User: A tryptophan lies among several tyrosines at a site on my target, a lipocalin-like domain-containing protein from Bacteroidota. I have a 64-residue minibinder for it.

Target: MKKIHLLAGALLLSGALFTACSDDDDAPNATTIEGTYELEEVNTAEATDFDMDGDSHIDQTEESNCYDSGRITINSDNTFTYVHTAILIDEATGQAGCANPVTLSGTWEAEGTGTDAILTLTYEDETGDNATAFVTKQGNKITWENDNILSRYPDRDAEGGAIYTPGSINYVYEK

Starting binder: QKPKKYSKKERKEIKKKQREKELKLLKEIEEYKKENPDFAKILNAESYLGSASFLYKELKELKQ

Folding the sequences together gives this model.
Amino acid sequence: MKKIHLLAGALLLSGALFTACSDDDDAPNATTIEGTYELEEVNTAEATDFDMDGDSHIDQTEESNCYDSGRITINSDNTFTYVHTAILIDEATGQAGCANPVTLSGTWEAEGTGTDAILTLTYEDETGDNATAFVTKQGNKITWENDNILSRYPDRDAEGGAIYTPGSINYVYEK
Amino acid sequence: QKPKKYSKKERKEIKKKQREKELKLLKEIEEYKKENPDFAKILNAESYLGSASFLYKELKELKQ
């Protein structure tokens, strides 16, 4: 007498099955344009050790908390808002802090798909002139490459004084 | 109601005009600094959206 002849096998493959159909984990964020994109990276042309902790980074969000408030909000009514807090340097003293936040609004238009688009941002600059920026949406990210000839980023001189170094800055926003 | 979609060629022309404004502003800043040698503040040269206009705004206030 003994039992047991029909043993249900252990199913050790259950976790693997679900990974095999991994779509995206951010499908609504990746396929829609509207939303609030938080500033996640501020990539300078060269690495800096701006917080003077001995580690240099291209991404200045690793070097300063000033950028924590940065965002772009893309609204369904074709408006956008933009908030940015830059590092402010007093070159006479070599001291630095956070600037007052800049807030700006305008309109947007997209070319492409919700997953891969160019956004045209139209706004008034501080002189009252119409201005245009082209930013790229890829997945849940918006990237703005700023190559303005006047572009400069916060850096340190050999004595640890805060200075501005010429160069472009790449901004990555993520929702 | 909405901004115009721009072709690749049109976007290049817009960027070219923006560069021309940038160069003009750079010349104005350099001229002001020659006449005002104690002008030490560049309050924000970080290239955020509209950051070139920040320097221009500072220059306009000083010329008033």

Expert: All structures and binding effects here are computed, not measured. Each round mutates the baseline, the best binder so far. Mutated positions belong to the binder, and the residues they touch belong to the target.

User: Y48 rests against target H84, A86 and V102. Does Y to P at position 48 tighten binding?

Expert: No, predicted binding is essentially unchanged. Proline meets Y82, H84, W144 and Y171, perhaps offsetting the backbone hydrogen bonds that binder S47 loses.

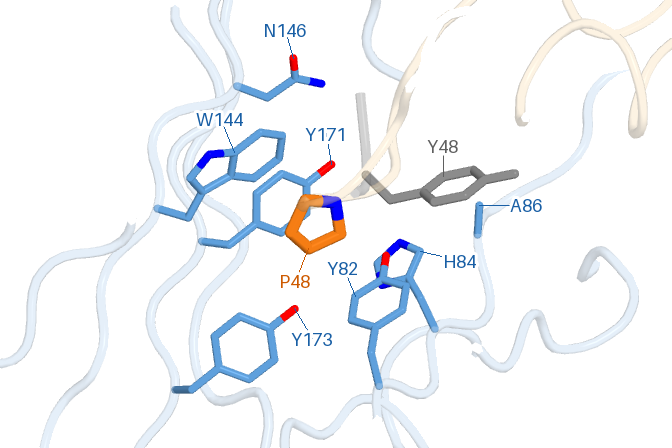
Y to P at position 48, with the old side chain gray, the new one orange and target residues, including Y82 and W144, blue. The close-ups each come from a single predicted structure, whose polar contacts are dashed; only those that persist from model to model count as bonds in the text.

User: Y6 touches T120 and F134, R19 hydrogen-bonds to D147's backbone, and L49 sits among Y82, L104, Y123 and W144. Do Y to E at position 6, R to K at 19 and L to Y at 49 raise affinity?

Expert: No, modelled affinity holds level. The binder shifts, positions 6 and 19 disengage, and Y49 only grazes H84 and V102. The contacts don't explain why this costs so little.

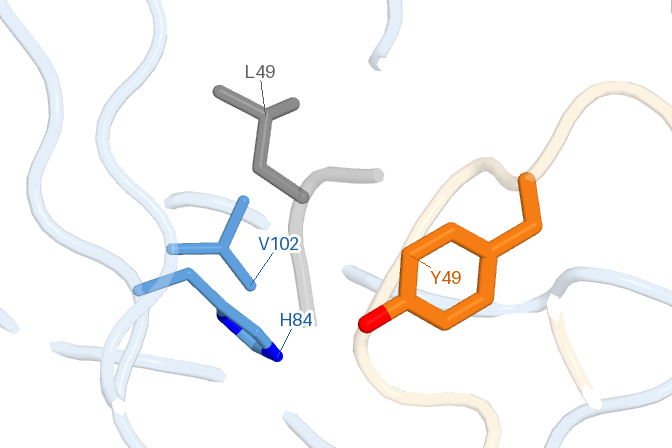
L to Y at position 49 near target H84 and V102, with the old binder overlaid on the new pose.

User: E22 hydrogen-bonds to N148 and I149, A45 to R152's backbone, and E46 to Y67, H84, I87 and Y171. Are E to T at position 22, A to Y at 45 and E to Y at 46 an improvement?

Expert: No, a predicted step backward. No reliable pose emerges. Losing the glutamates' hydrogen bonds may contribute, but no mutation is isolated.

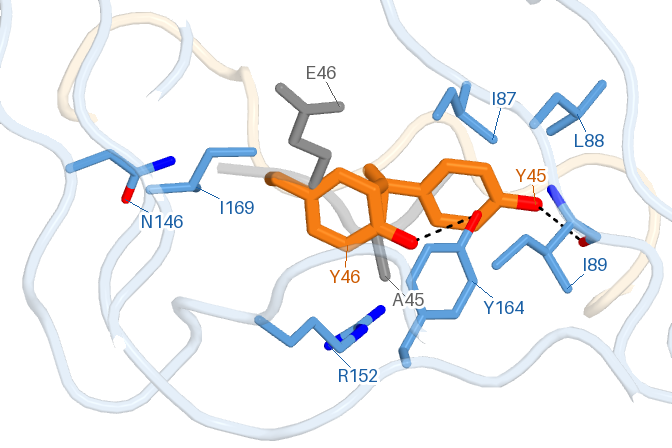
Tyrosines introduced at positions 45 and 46, near target I87 and R152.

User: A45 pairs with R152, S47 hydrogen-bonds to N146, S151 and Y171, and G50 skims Y123 and E126. Say whether A to V at position 45, S to F at 47 and G to N at 50 hurt or help.

Expert: Neither, by prediction. V45 and N50 make only glancing contact, while F47 leans on L150, possibly trading hydrogen bonds for nonpolar packing.

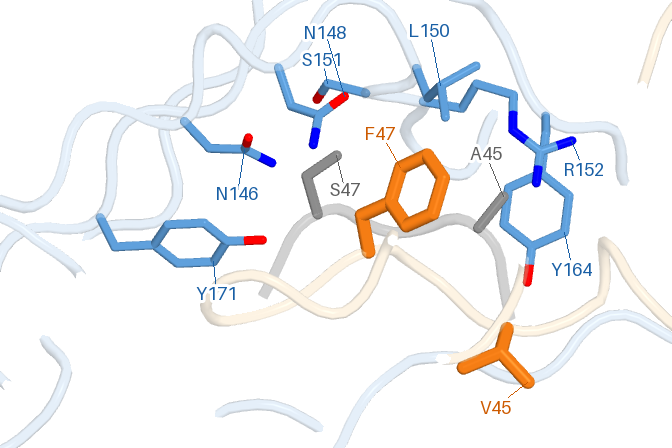
S to F at position 47 and A to V at 45, near target L150 and R152.

User: Y6 touches T120 and F134, L25 touches L150, N44 brushes L88, and E46 bonds to Y67 and Y171. Do Y to A at position 6, L to F at 25, N to S at 44 and E to A at 46 tighten binding?

Expert: No, computed binding is weaker. The placement becomes uncertain, perhaps because the alanines remove both packing and hydrogen bonds.

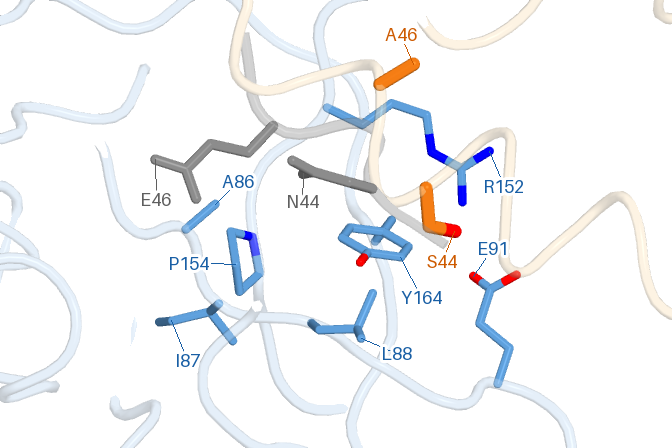
E to A at position 46 and N to S at 44, overlaid on the earlier pose near target A86 and R152.

User: Back to Y48, against H84, A86 and V102. Is Y to K at position 48 a gain-of-affinity mutation?

Expert: No, predicted affinity is unchanged. Lysine only skims Y82, V102, E126 and W144, suggesting the ring is dispensable.

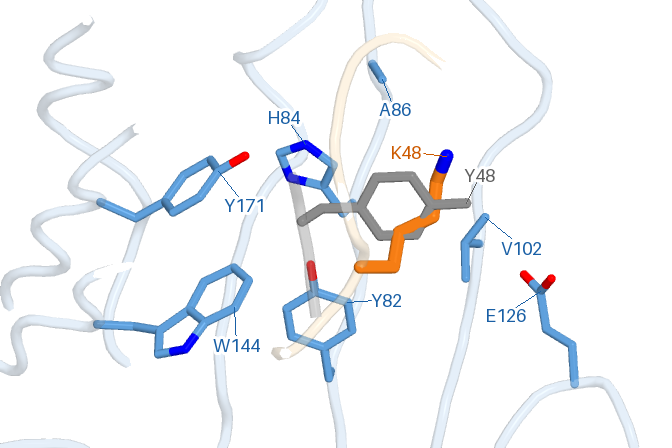
Y to K at position 48, near target V102 and E126.

User: I42 grazes I89, E91 and Y164. Is I to L at position 42 an improvement?

Expert: No, the predictions are roughly equal. Leucine has no lasting contact, so this position seems peripheral.

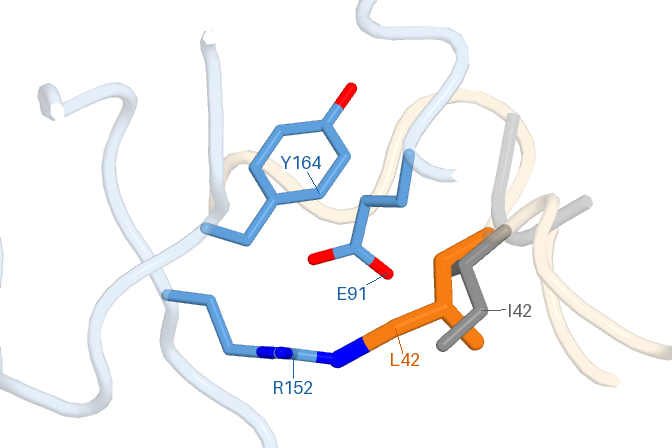
I to L at position 42, near target E91 and Y164.

User: P3 lies on T107, W108 and E109, K5 touches E109, N44 brushes L88, and Y56 has no steady partner. Do P to H at position 3, K to Y at 5, N to E at 44 and Y to N at 56 hurt or help?

Expert: Neither, as modelled. H3 and Y5 disengage, and N56 grazes T127. E44 forms a salt bridge with R152 but approaches negatively charged E91, so the effects may cancel.

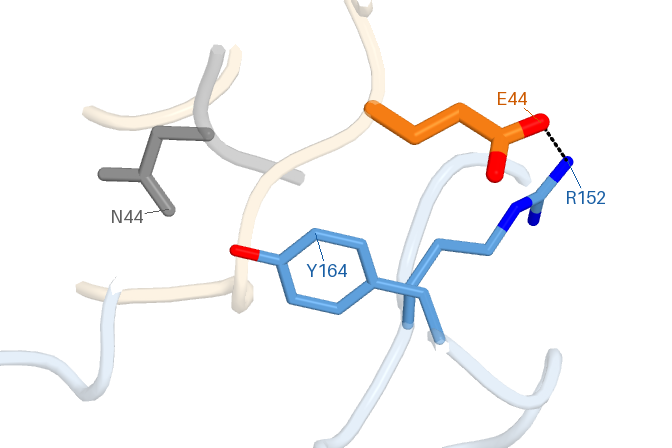
N to E at position 44 near target R152, with the old binder overlaid on the new pose.

User: Given proline's contacts with T107, W108 and E109, does P to A at position 3 tighten binding?

Expert: Yes, predicted binding is tighter, and this becomes the baseline. Alanine keeps those partners, adds T120 and hydrogen-bonds through its backbone to T107, while binder K4's backbone bonds to T120. The likely reason is that alanine has the backbone NH and flexibility that proline lacks.

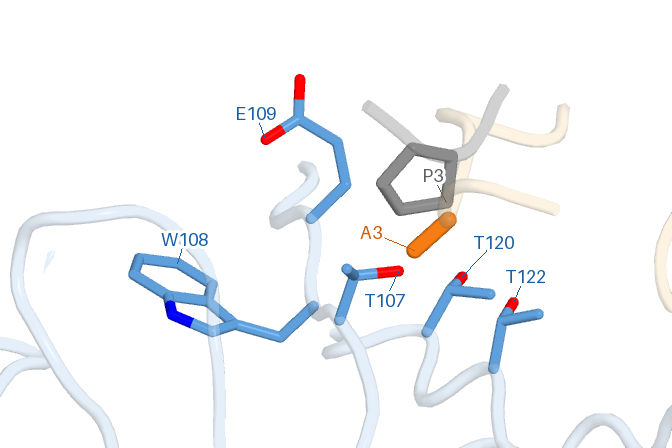
P to A at position 3, near target T107 and T120.

User: E22 bonds to N148 and I149, L25 touches L150, and L43 has no steady partner. Do E to L at position 22, L to Q at 25 and L to E at 43 raise affinity?

Expert: No, expected affinity falls. No dependable pose remains. Exchanging polar and nonpolar side chains may spoil the first helix's match to the target.

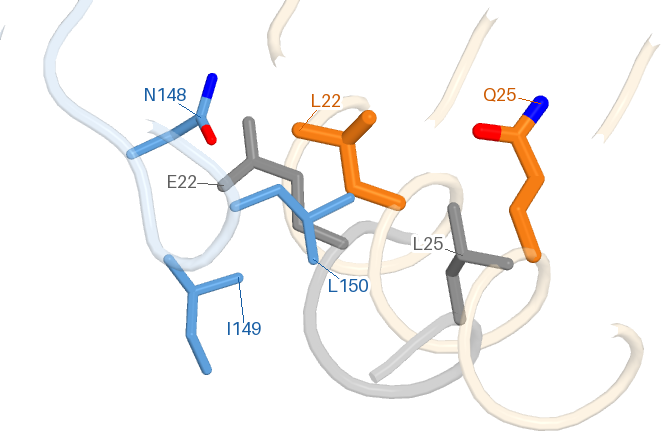
E to L at position 22 and L to Q at 25, near target N148, I149 and L150.

User: A45 now only brushes R152 and Y164. Is A to R at position 45 an improvement?

Expert: No, roughly equal in the model. Arginine also reaches A99 and V102, probably too lightly to matter.

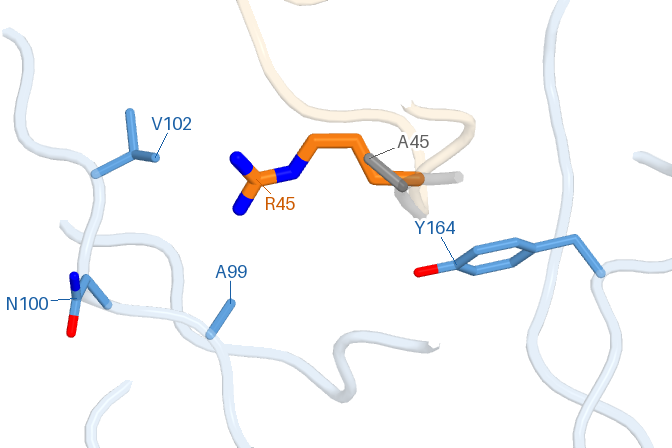
A to R at position 45, near target A99 and V102.

User: R11 forms a salt bridge with E111 and lies against I118 and F134. Say whether R to F at position 11 hurts or helps.

Expert: It hurts predicted binding badly. The binder has no reliable placement. Phenylalanine offers nonpolar surface but cannot pair with E111, which suggests the charge matters.

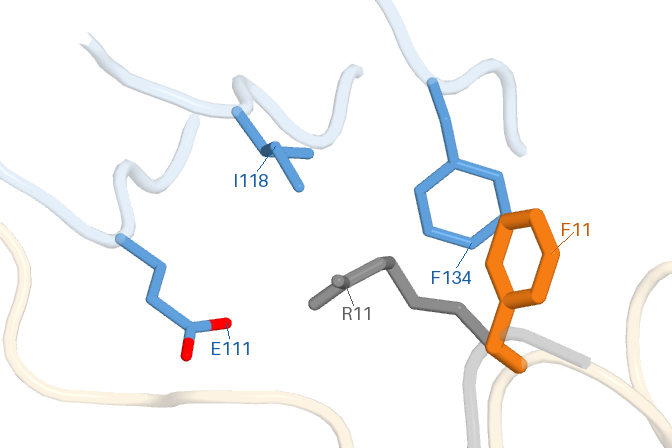
R to F at position 11, near target E111, I118 and F134.

User: L49 nestles among Y82, L104, Y123 and W144. Does L to F at position 49 tighten binding?

Expert: No, computed binding is about the same. The ring keeps those partners and adds F80, L121 and A133. The pocket apparently has room, but the contacts don't explain the lack of gain.

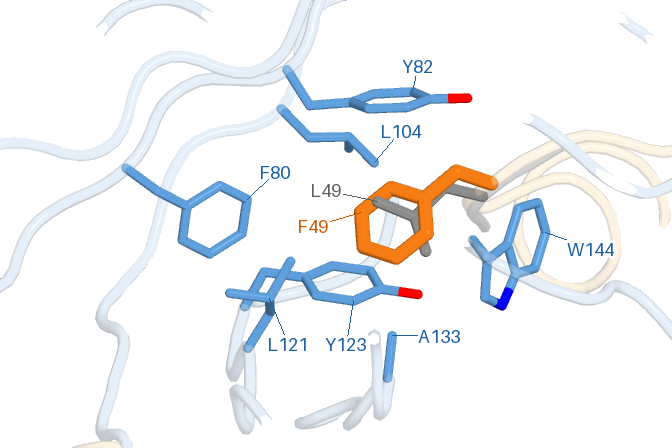
L to F at position 49, near target F80, Y82 and W144.

User: K41 pairs with D90, A45 brushes R152 and Y164, and E46 bonds to Y67, I87 and Y171. Do K to R at position 41, A to R at 45 and E to Q at 46 raise affinity?

Expert: No, predicted affinity is unchanged. R41 keeps the salt bridge, R45 meets L88, and Q46 still bonds to Y67 and I87, so much of the chemistry seems preserved.

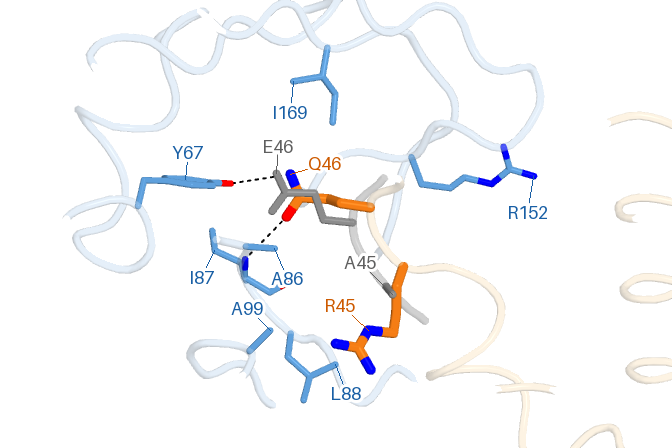
E to Q at position 46 and A to R at 45, near target Y67 and L88.

User: A40 grazes E91, A45 brushes R152 and Y164, S51 has no steady partner, and A52 skims N148. Are A to W at position 40, A to R at 45, S to V at 51 and A to T at 52 an improvement?

Expert: Yes, a predicted improvement, and all four join the baseline. W40 has no lasting contact, R45 meets L88, V51 grazes N148, and T52 hydrogen-bonds to N148. Threonine's hydroxyl plausibly contributes, though this round cannot apportion credit.

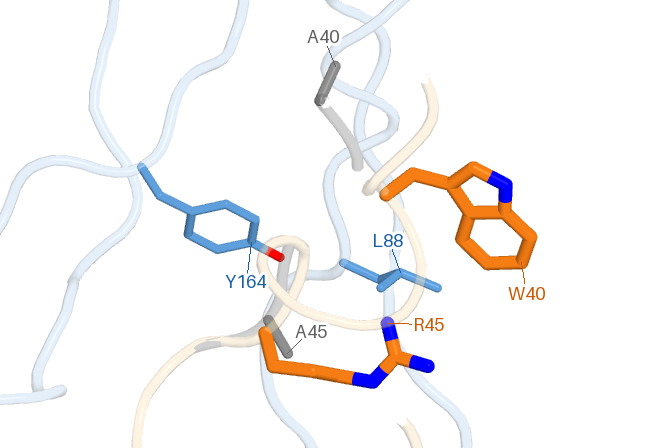
A to R at position 45 and A to W at 40, with target L88 and Y164.

User: L43 lacks a steady partner, E46 now bonds to Y67 and I87, and F54 rests on E126. Do L to N at position 43, E to Q at 46 and F to Y at 54 hurt or help?

Expert: They help predicted binding greatly and enter the baseline. Q46 bonds to Y67 and Y171, N43 stays unengaged, and Y54 grazes E126. Binder Y48 and L49 gain hydrogen bonds to E126 and Y123, respectively. A neutral amide may suit this acidic target, but the earlier round containing Q46 shows no gain, so its companions probably matter.

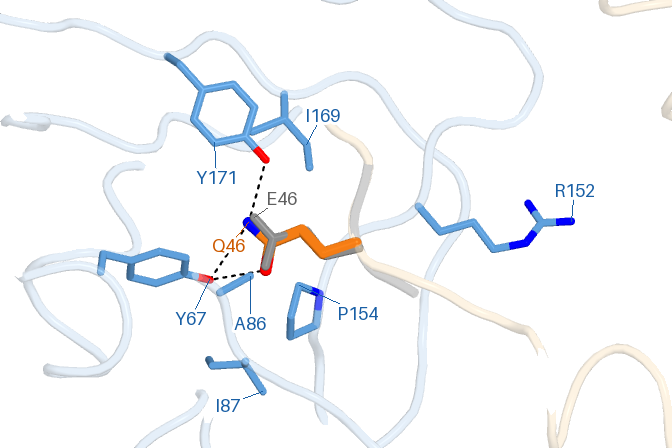
E to Q at position 46, near target Y67 and Y171.

User: I14 touches F134, S47 bonds to N146, R152 and Y171, Y48 to E126, and L49's backbone to Y82 and Y123. Do I to V at position 14, S to G at 47, Y to P at 48 and L to P at 49 tighten binding?

Expert: No, modelled binding is far weaker. V14 keeps F134, G47 skims H84 and Y171, and the prolines touch Y82 and W144, but those hydrogen bonds vanish. Since P48 alone is tolerated earlier, the combination may distort the loop.

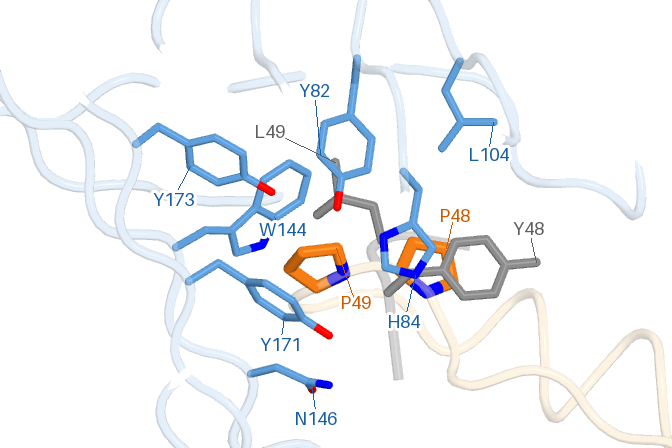
Prolines introduced at positions 48 and 49, near target Y82 and W144.

User: K5 touches E109, Y6 lies on T120 and F134, and R11 pairs with E111. Do K to R at position 5, Y to F at 6 and R to I at 11 raise affinity?

Expert: No, predicted affinity drops sharply. The binder docks differently, with R5 unengaged and F6 and I11 against L88. Losing the E111 salt bridge is again a plausible cause.

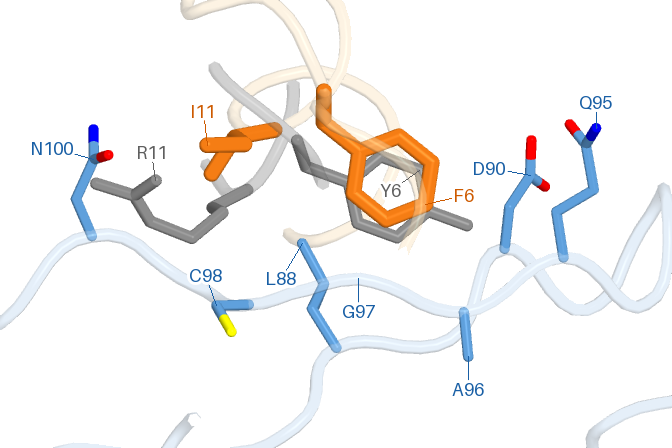
Y to F at position 6 and R to I at 11 near target L88 and D90, with the old binder overlaid on the new pose.

User: Which design is best overall?

Expert: The one from round sixteen, predicted to bind far better than the start. It carries A3, W40, N43, R45, Q46, V51, T52 and Y54.

Final binder: QKAKKYSKKERKEIKKKQREKELKLLKEIEEYKKENPDFWKINNRQSYLGVTSYLYKELKELKQ

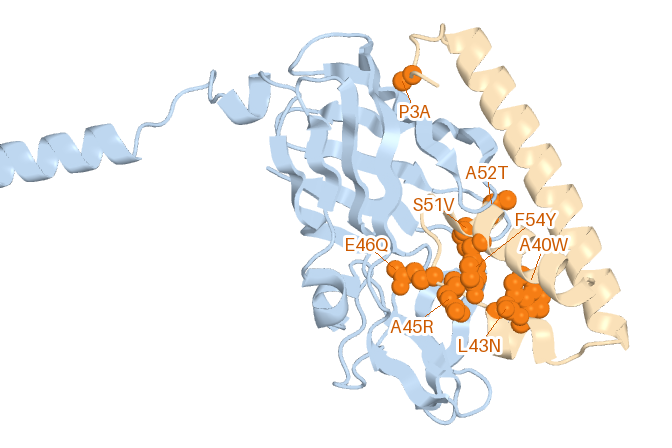
The final complex, with the target pale blue, the binder pale orange and mutated side chains as orange spheres.

User: What does this target want from a binder?

Expert: The predictions favor two gripping regions. In the first, the binder has alanine rather than proline at position 3 beside target T107, and arginine at 11 against E111. Polar E22 and nonpolar L25 follow the target's N148 to L150 stretch.

In the second, a binder loop offers a hydrogen-bonding side chain at 46 to Y67 and Y171, and leucine or phenylalanine at 49 to the W144 pocket. Nearby, threonine at 52 reaches N148, though support for both Q46 and T52 comes only from combined mutations.

The predictions disfavor nonpolar replacements at 11, combinations that put alanine or tyrosine at 46 or replace E22, and a run of glycine and prolines across 47 to 49. Extra contact alone, as with F49, brings no expected gain.